# An antibody against a mycobacterial serine/threonine protein kinase

The target is a serine/threonine protein kinase from Mycobacteriales, possibly a single domain of it.

Target sequence: MPSPSAVPPPPDTDHHIPADADRQGFLSYPGARCNYTNPAVVIARTADSALVICETGVGRFYYRGVGLQNGLSVEIDDPVQSGASFIATNNGVQYSVSPRALLITQGSSVLSNEPMLEYWSG

Starting antibody Fv, numbered sequentially along each chain: VH: QVQLVQSGAEVKKPGSSVKVSCKASGGTFSNYIISWVRQAPGQGLEWMGGINIRFDLTNYAQKFQGRVTITADESTSTAYMELSSLRSEDTAVYYCARMPEPDEKPTEHIDVWGQGTLVTVSS VL: AIRMTQSPSSVSASVGDRVTITCRASQGISDDLAWYQQKPGRAPKLLISTASTLQSGVPSRFSGGGSGRGFTLTISSLQLEDFATYYCQQNFDSTPTFGQGTKVEIK

Predicted structure:
Amino acid sequence: MPSPSAVPPPPDTDHHIPADADRQGFLSYPGARCNYTNPAVVIARTADSALVICETGVGRFYYRGVGLQNGLSVEIDDPVQSGASFIATNNGVQYSVSPRALLITQGSSVLSNEPMLEYWSG
Amino acid sequence: QVQLVQSGAEVKKPGSSVKVSCKASGGTFSNYIISWVRQAPGQGLEWMGGINIRFDLTNYAQKFQGRVTITADESTSTAYMELSSLRSEDTAVYYCARMPEPDEKPTEHIDVWGQGTLVTVSS
Amino acid sequence: AIRMTQSPSSVSASVGDRVTITCRASQGISDDLAWYQQKPGRAPKLLISTASTLQSGVPSRFSGGGSGRGFTLTISSLQLEDFATYYCQQNFDSTPTFGQGTKVEIK
Repeated sequence: MPSPSAVPPPPDTDHHIPADADRQGFLSYPGARCNYTNPAVVIARTADSALVICETGVGRFYYRGVGLQNGLSVEIDDPVQSGASFIATNNGVQYSVSPRALLITQGSSVLSNEPMLEYWSG
Repeated sequence: QVQLVQSGAEVKKPGSSVKVSCKASGGTFSNYIISWVRQAPGQGLEWMGGINIRFDLTNYAQKFQGRVTITADESTSTAYMELSSLRSEDTAVYYCARMPEPDEKPTEHIDVWGQGTLVTVSS
Repeated sequence: AIRMTQSPSSVSASVGDRVTITCRASQGISDDLAWYQQKPGRAPKLLISTASTLQSGVPSRFSGGGSGRGFTLTISSLQLEDFATYYCQQNFDSTPTFGQGTKVEIK
């Protein structure tokens, strides 16, 4: 019998773009892809959501996300970068994207706390 | 003010290639997103592809995938579109353009177009 | 690719007429829709971005509306300089597409 080999997991900084995505986002979810030739700076998926953070040619960011169960999409201009996180606000609803989770809040109410299943940042 | 100036008209034989240049002035070239749009005589506008110069990211319309190559040279502030395996239906005016992005806030001079380059493909 | 279908293909109109052009997408594109004006022998010019946002310097007689799959461009009182061909373009995905165009002609 071959001995099991202890190979350390790759560092987080070596993670790859998700297999069903390219530099602009998810191939199967138009609402989770960047427009034109804008690259994604974040490509992320939870059990319930797929999303990208995109960068325009003039250096502005925008958020695009789609709900995987209901197909509803949102596009939010000018998310604010805070460390490794992006915070996009639409009509009082805040979408906080971090390597660990998509956190959706309204005021003090947590509307969704979705652990990341896949997360890539450029 | 940003300006785009294209190379002159060309006459080509079927099966050859054409490379159209698009020289930018004004603004910072590395921040440009340049699209290539063509228009056959009496026909509508057709997006061929584009390049994000800052990130060196290109996209092509499926119709032109494999025949079109879009590049940029930052040292000369010039974008290029090369179309190979030319046929008579490729006769068109070819435009380069900085087109507005969907999330770009409206500002003066948001879209900028070159003057167009007529490419005639004749037997 | 997302197909954009314009109607009508052409319209004959007089100065002062109200002209409405429609554009329909083959799938939902949110409000990621632009309108361009093109006169013969000239490059296109952006009129409206994000379905309804007038660009600087475009006369207020132009307006855009719609979202999802159905969009309109309206010229409330046609002027001589408005006789041109009008194109919609989706920029929702990474490969923008134009409608086939609507030619507005003098009656």

Every structure and outcome here is a computed prediction, and none has been confirmed by experiment.

## CDR-H2 and neighboring loops

Q: Round 1 pairs heavy-chain p.Ile51Asn with light-chain p.Ser94His. Ile51 grazes the target's Thr37, and Ser94 its Gln24 and Arg33 through Tyr36. Is the variant a weaker or stronger predicted partner?

A: Apparently neither, so the starting design remains the current lead. Both replacements brush the same residues as before.

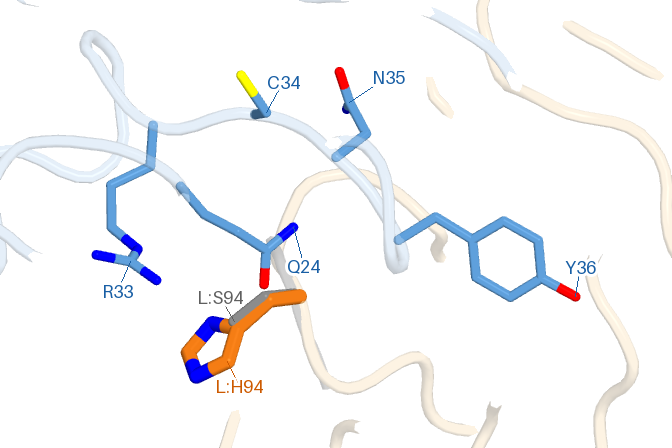
Light-chain p.Ser94His near target Gln24 and Arg33 through Tyr36, with the old side chain gray, the new one orange and the target blue. Dashes in these pictures mark polar contacts in a single prediction; only those that persist from model to model count as bonds in the text.

Q: Round 2 makes heavy-chain p.Arg54Leu and p.Glu101Asn. Arg54 forms a salt bridge with target Glu55, and Glu101 hydrogen-bonds to the target's Gly57 backbone. Claim: variant and current lead are predicted to bind about equally. True or false?

A: False; predicted binding is worse, and the variant is dropped. No reliable complex emerges. Leucine cannot form the salt bridge, though either change could be responsible.

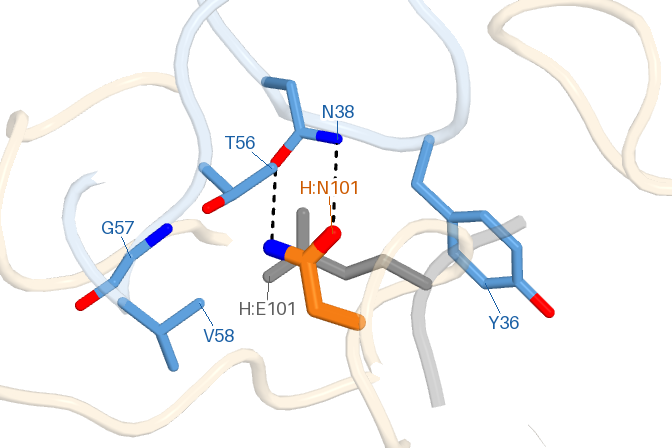
Heavy-chain p.Glu101Asn near target Thr56, Gly57 and Val58.

Q: Round 3 combines heavy-chain p.Phe55Pro and light-chain p.Asp32His. Phe55 rests against target Pro39 and Glu55, its backbone bonding to Arg23. Asp32 pairs with target Arg64 but lies near the like-charged Glu75. Does this improve predicted binding?

A: No, it's roughly neutral, and the current lead stays. Pro55 keeps only the Pro39 contact, and heavy-chain Arg54 loses its salt bridge, while His32 hydrogen-bonds to target Asn35 and Glu75. Gains and losses may cancel.

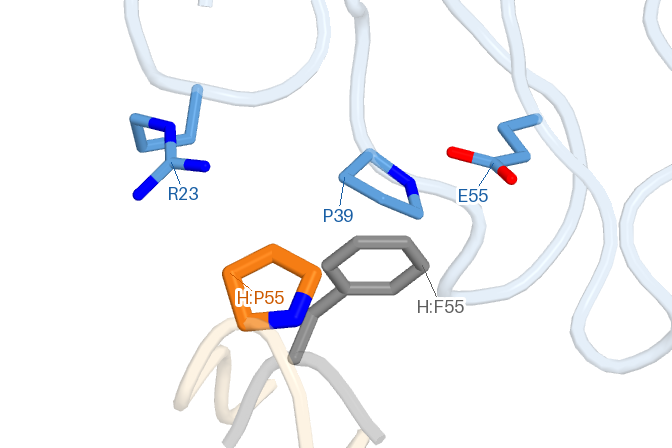
Heavy-chain p.Phe55Pro beside target Arg23, Pro39 and Glu55.

Q: Round 4 tries heavy-chain p.Leu57Val alone. Leu57 nestles against the target's Arg23, Gln24, Thr37 and Pro39. Is the variant a weaker or stronger predicted partner?

A: Far weaker, it appears, with no dependable placement on the target, so it is discarded. Valine is shorter and branches nearer the backbone, so it probably cannot span this patch as leucine does.

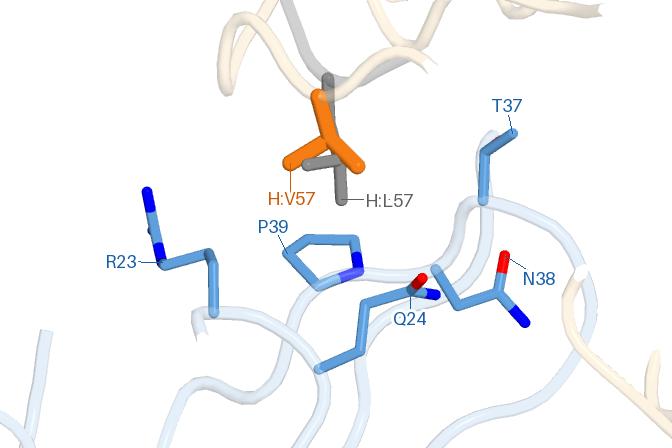
Heavy-chain p.Leu57Val facing target Arg23, Gln24, Thr37 and Pro39.

Q: Round 5 brings heavy-chain p.Arg54Tyr and p.Pro100Leu. Arg54 pairs with target Glu55, and the Pro100 backbone bonds to target Tyr36. Claim: predicted binding stays about equal. True or false?

A: False; it is worse, and the current lead stands. The binding arrangement is uncertain, but removing the positive charge or loosening CDR-H3 by replacing a proline could each contribute.

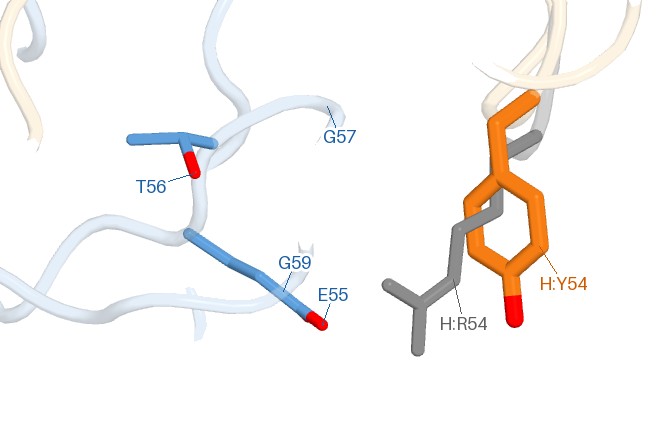
Heavy-chain p.Arg54Tyr near target Glu55, Thr56 and Gly57.

## CDR-L3 and the heavy-chain loops

Q: Round 6 makes light-chain p.Ser94Thr, where serine skims the target's Gln24 and Arg33 through Tyr36. Does it improve predicted binding?

A: Yes, and this becomes the current lead. Thr94 packs against target Gln24, and light-chain Asp32 gains a hydrogen bond to target Asn35. The added methyl group probably fills a small gap while the hydroxyl is retained.

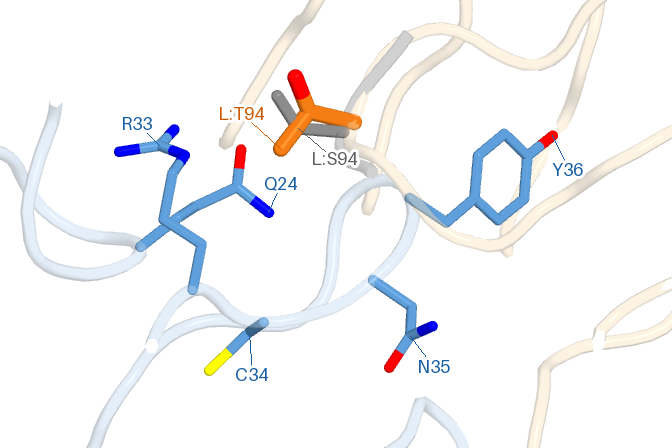
Light-chain p.Ser94Thr beside target Gln24 and Arg33 through Tyr36.

Q: Round 7 joins heavy-chain p.Ile33Tyr to light-chain p.Thr94Trp. Ile33 lies against target Tyr36 and Gly57, and Thr94 against target Gln24. Is the variant a weaker or stronger predicted partner?

A: Far weaker, it appears, and neither change is kept. No convincing complex forms. Two large rings may crowd the interface, although histidine was tolerated at light-chain 94, and the effects cannot be separated.

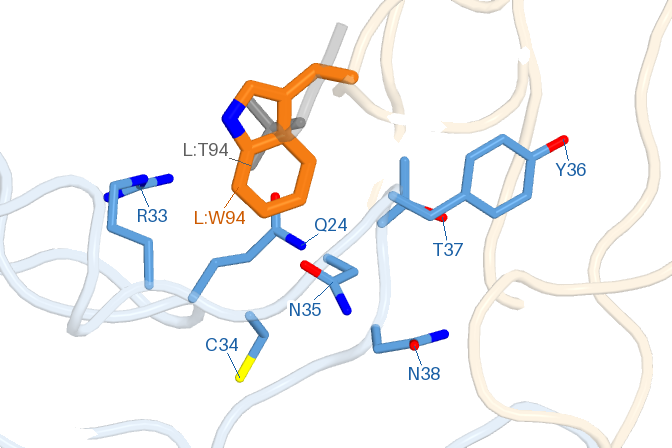
Light-chain p.Thr94Trp near target Gln24 and Arg33 through Asn38.

Q: Round 8 makes heavy-chain p.Arg54Glu, p.Phe55Ile and p.Asp56Glu, plus light-chain p.Pro96Thr. On the target, Arg54 pairs with Glu55, Phe55 covers Pro39 and Glu55, the Phe55 and Asp56 backbones bond to Arg23, and Pro96 meets Tyr36. Claim: predicted binding stays about equal. True or false?

A: False; it is worse, so the current lead holds. Glu54 finds no lasting contact, as might be expected of an acid replacing an acid's partner. Ile55 retains target Arg23 and Pro39, but Glu56 and Thr96 only graze their partners. Several losses probably add up.

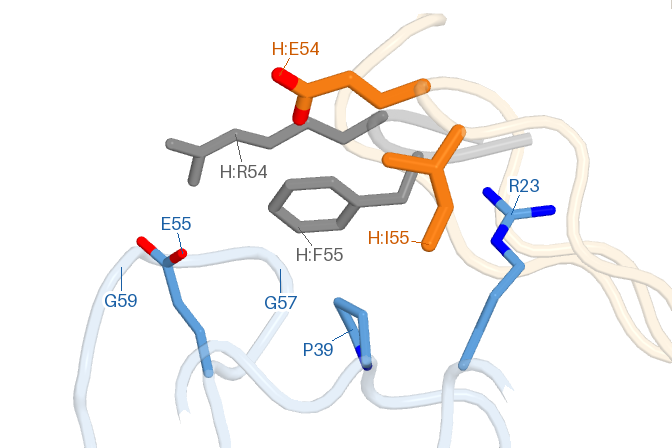
Heavy-chain p.Phe55Ile and p.Arg54Glu near target Arg23, Pro39 and Glu55.

Q: Round 9 tries heavy-chain p.Ile33Val, p.Arg54Trp and p.Glu101Pro with light-chain p.Asp93Gly. On the target, Ile33 touches Tyr36 and Gly57, Arg54 pairs with Glu55, Glu101 engages Asn38, Thr56 and Gly57, and Asp93 bonds backbone to backbone with Tyr36. Does this improve predicted binding?

A: No, it makes it worse, and the set is dropped. Val33 and Gly93 both hold on to target Tyr36, but Trp54 and Pro101 make no stable contacts. The lost polar interactions are a plausible cause.

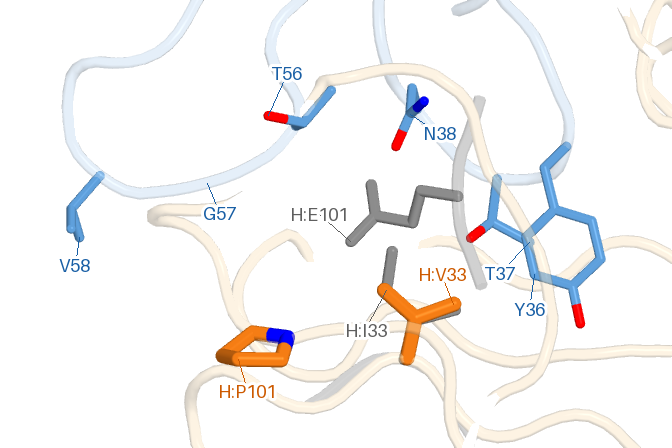
Heavy-chain p.Ile33Val and p.Glu101Pro near target Tyr36, Asn38, Thr56 and Gly57.

Q: Round 10 pairs heavy-chain p.Arg54Gln and p.Asn59Asp. Arg54 bridges to target Glu55, while Asn59 touches target Thr37 and hydrogen-bonds to Gln24 and the Tyr36 backbone. Is the variant a weaker or stronger predicted partner?

A: Far weaker, it appears; it cannot be placed reliably and is set aside. Glutamine lacks arginine's charge, and aspartate lacks asparagine's side-chain hydrogen-bond donor, so two anchors may fail together.

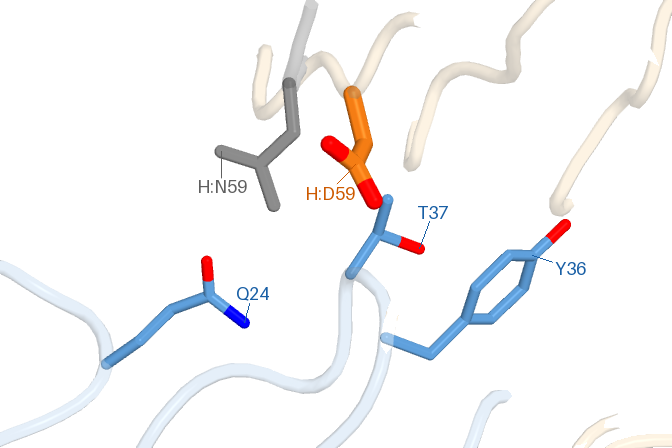
Heavy-chain p.Asn59Asp facing target Gln24, Tyr36 and Thr37.

Q: Round 11 combines heavy-chain p.Arg54Gln, at the partner of target Glu55, with light-chain p.Thr94Ser, at the residue resting on target Gln24. Claim: predicted binding stays about equal. True or false?

A: False; it is worse, and Arg54 and Thr94 stay. Gln54 has no persistent contact, and Ser94 merely brushes the surface. Undoing round 6 likely costs something, and the missing salt bridge may add to that.

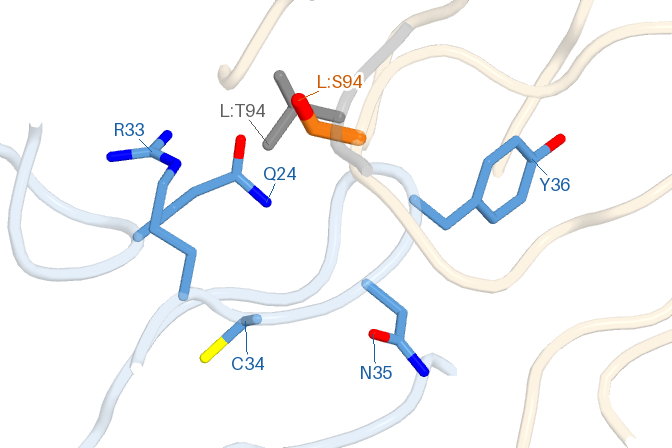
Light-chain p.Thr94Ser beside target Gln24 and Arg33 through Tyr36.

Q: Round 12 makes heavy-chain p.Arg54Tyr and p.Glu108Gln, whose original residues form salt bridges with target Glu55 and Arg60, respectively. Does this improve predicted binding?

A: No, it makes it worse, leaving the current lead in place. Neither replacement engages the target consistently, so two charge pairs seem to vanish without compensation.

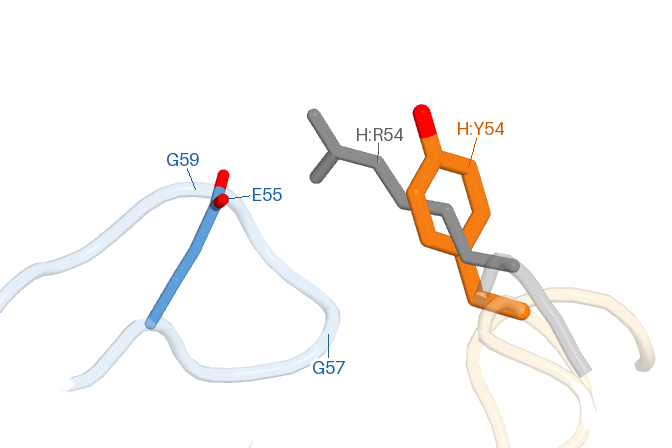
Heavy-chain p.Arg54Tyr near target Glu55, Gly57 and Gly59.

## CDR-H3 and the surrounding loops

Q: Round 13 brings heavy-chain p.Thr107Ile and p.Glu108Ser with light-chain p.Asn91Ile and p.Phe92Tyr. Thr107 has no regular contact, and Glu108 pairs with target Arg60. The Asn91 and Phe92 backbones bond to target Asn35, and Phe92 also bonds to and leans on target Arg64. Is the variant a weaker or stronger predicted partner?

A: Stronger, it appears, and all four changes enter the current lead. Ile107 packs against target Asn35, Tyr62 and Glu75, and Ile91 against Tyr36. Tyr92 adds a hydrogen bond to target Arg64 but loses the one to Asn35. New nonpolar contact may outweigh the salt bridge that Ser108 gives up, though no single change can be credited.

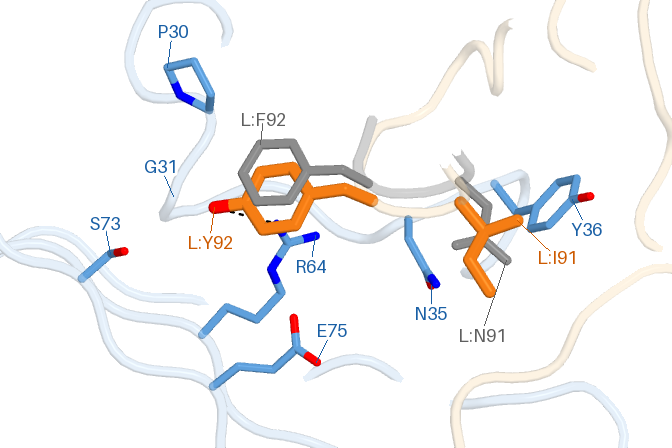
Light-chain p.Phe92Tyr and p.Asn91Ile near target Asn35, Tyr36 and Arg64.

Q: Round 14 tries heavy-chain p.Asn31Arg and p.Glu104Asp. Asn31 touches target Val58, and the Glu104 backbone bonds to target Arg60. Claim: predicted binding stays about equal. True or false?

A: False; it is better, and both are carried forward. Arg31 reaches target Gly57 as well as Val58, while Asp104 only skims Arg60. Heavy-chain Arg54 also gains a bond to the target's Thr56 backbone. Broader coverage of this turn may explain the gain.

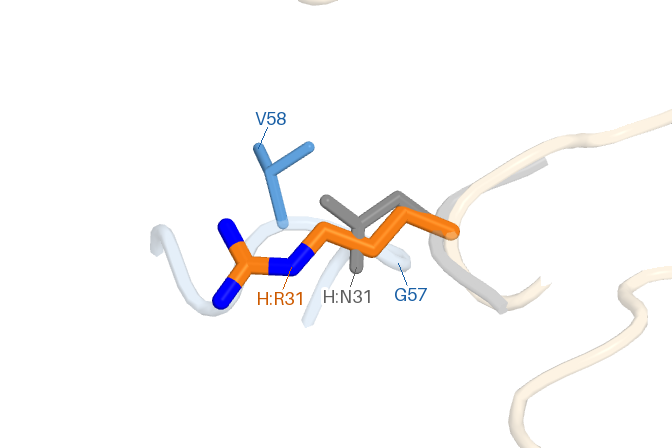
Heavy-chain p.Asn31Arg beside target Gly57 and Val58.

Q: Round 15 makes heavy-chain p.Asp104Asn, p.Lys105Gln and p.Ile110Gly, plus light-chain p.Tyr92Phe. On the target, Asp104 grazes Arg60, Lys105 bonds to Arg60 and pairs with Asp77, Ile110 grazes Tyr36, and Tyr92 engages Pro30, Asn35 and Arg64. Does this improve predicted binding?

A: No, it makes it worse, and none is kept. Asn104 hydrogen-bonds to target Asp77, but Gln105 loses the salt bridge, Gly110 loses contact, and Phe92 lacks the side-chain bond to Arg64. The new bonds probably cannot repay those losses.

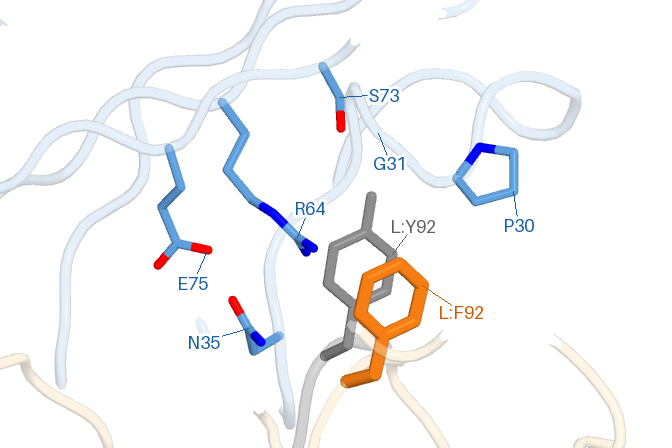
Light-chain p.Tyr92Phe near target Pro30, Asn35 and Arg64.

Q: Round 16 pairs heavy-chain p.Ile33Ala and p.His109Pro. Ile33 now only brushes target Thr37 and Asn38, and His109 target Tyr36. Is the variant a weaker or stronger predicted partner?

A: Stronger, it appears, giving a new current lead. Both replacements remain marginal, and light-chain Asp32 regains its salt bridge with target Arg64 while several heavy-chain hydrogen bonds disappear. The contacts do not explain the gain; proline might stiffen CDR-H3.

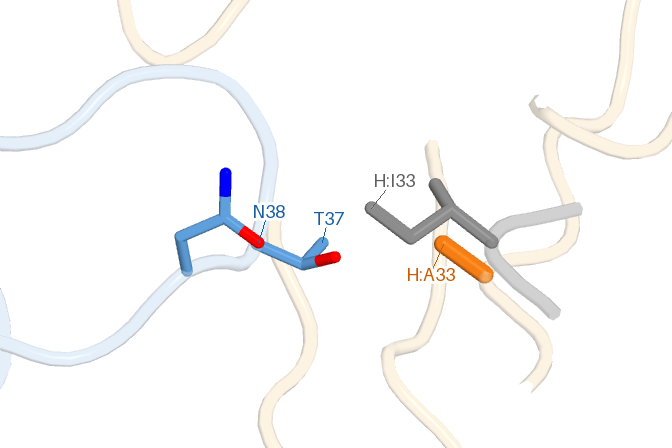
Heavy-chain p.Ile33Ala near target Thr37 and Asn38.

Q: Round 17 combines heavy-chain p.Pro102Ser and light-chain p.Ser30Lys. Pro102 rests on target Val58 and Arg60, while Ser30 has no settled contact. Claim: predicted binding stays about equal. True or false?

A: False; it is better, and both are kept. Ser102 lets go of the target, but Lys30 hydrogen-bonds to target Ser73 and lies along Ser73, Val74 and Glu75. A long, positive side chain plausibly suits this acidic strand, though it is not tested alone.

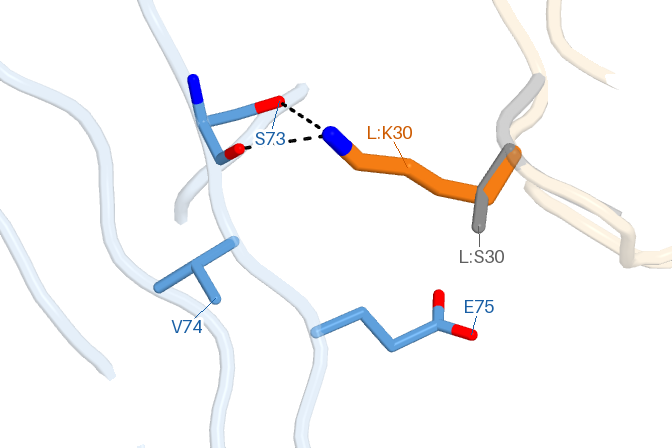
Light-chain p.Ser30Lys beside target Ser73, Val74 and Glu75.

## What the target asks of a binder

The round 17 design is the best overall, with a confidently modelled interface and far better predicted binding than the start.

Final sequence: VH: QVQLVQSGAEVKKPGSSVKVSCKASGGTFSRYAISWVRQAPGQGLEWMGGINIRFDLTNYAQKFQGRVTITADESTSTAYMELSSLRSEDTAVYYCARMPESDDKPISPIDVWGQGTLVTVSS VL: AIRMTQSPSSVSASVGDRVTITCRASQGIKDDLAWYQQKPGRAPKLLISTASTLQSGVPSRFSGGGSGRGFTLTISSLQLEDFATYYCQQIYDTTPTFGQGTKVEIK

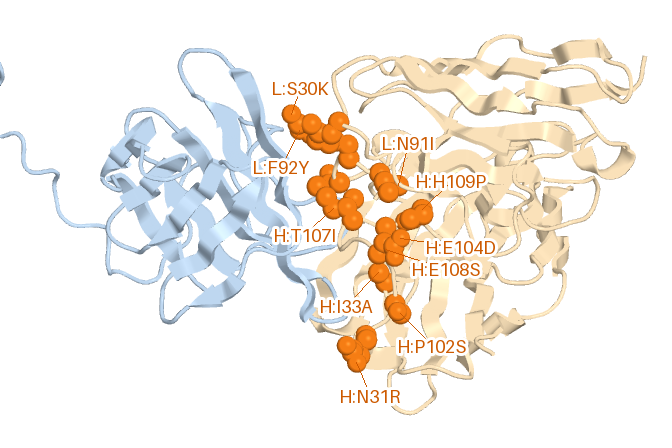
The final complex, with the target pale blue, the binder pale orange and side chains that differ from the start as orange spheres.

The predictions favor enclosing target Tyr36, using heavy-chain Ala33, Ser35, Trp47 and Met99 along with light-chain Pro96 and the Asp93 backbone. Nearby, they favor leucine's reach at heavy-chain 57 and threonine's compact branch at light-chain 94, the two preferences isolated by single changes. Heavy-chain Asn59 supplies hydrogen bonds to target Gln24 and Tyr36.

Evidence from combined changes favors positive side chains opposite the target's acids: heavy-chain Arg54 at Glu55, heavy-chain Lys105 at Asp77 and light-chain Lys30 near Glu75. It also supports nonpolar heavy-chain Ile107 against target Tyr62, heavy-chain Arg31 over Val58, and light-chain Tyr92 against Arg64.

The predictions argue against shortening heavy-chain Leu57 to valine and against replacing heavy-chain Arg54, since every such variant fares worse, though always with other changes present. They also disfavor large aromatics placed together at heavy-chain 33 and light-chain 94, and giving up salt bridges without adding contact elsewhere.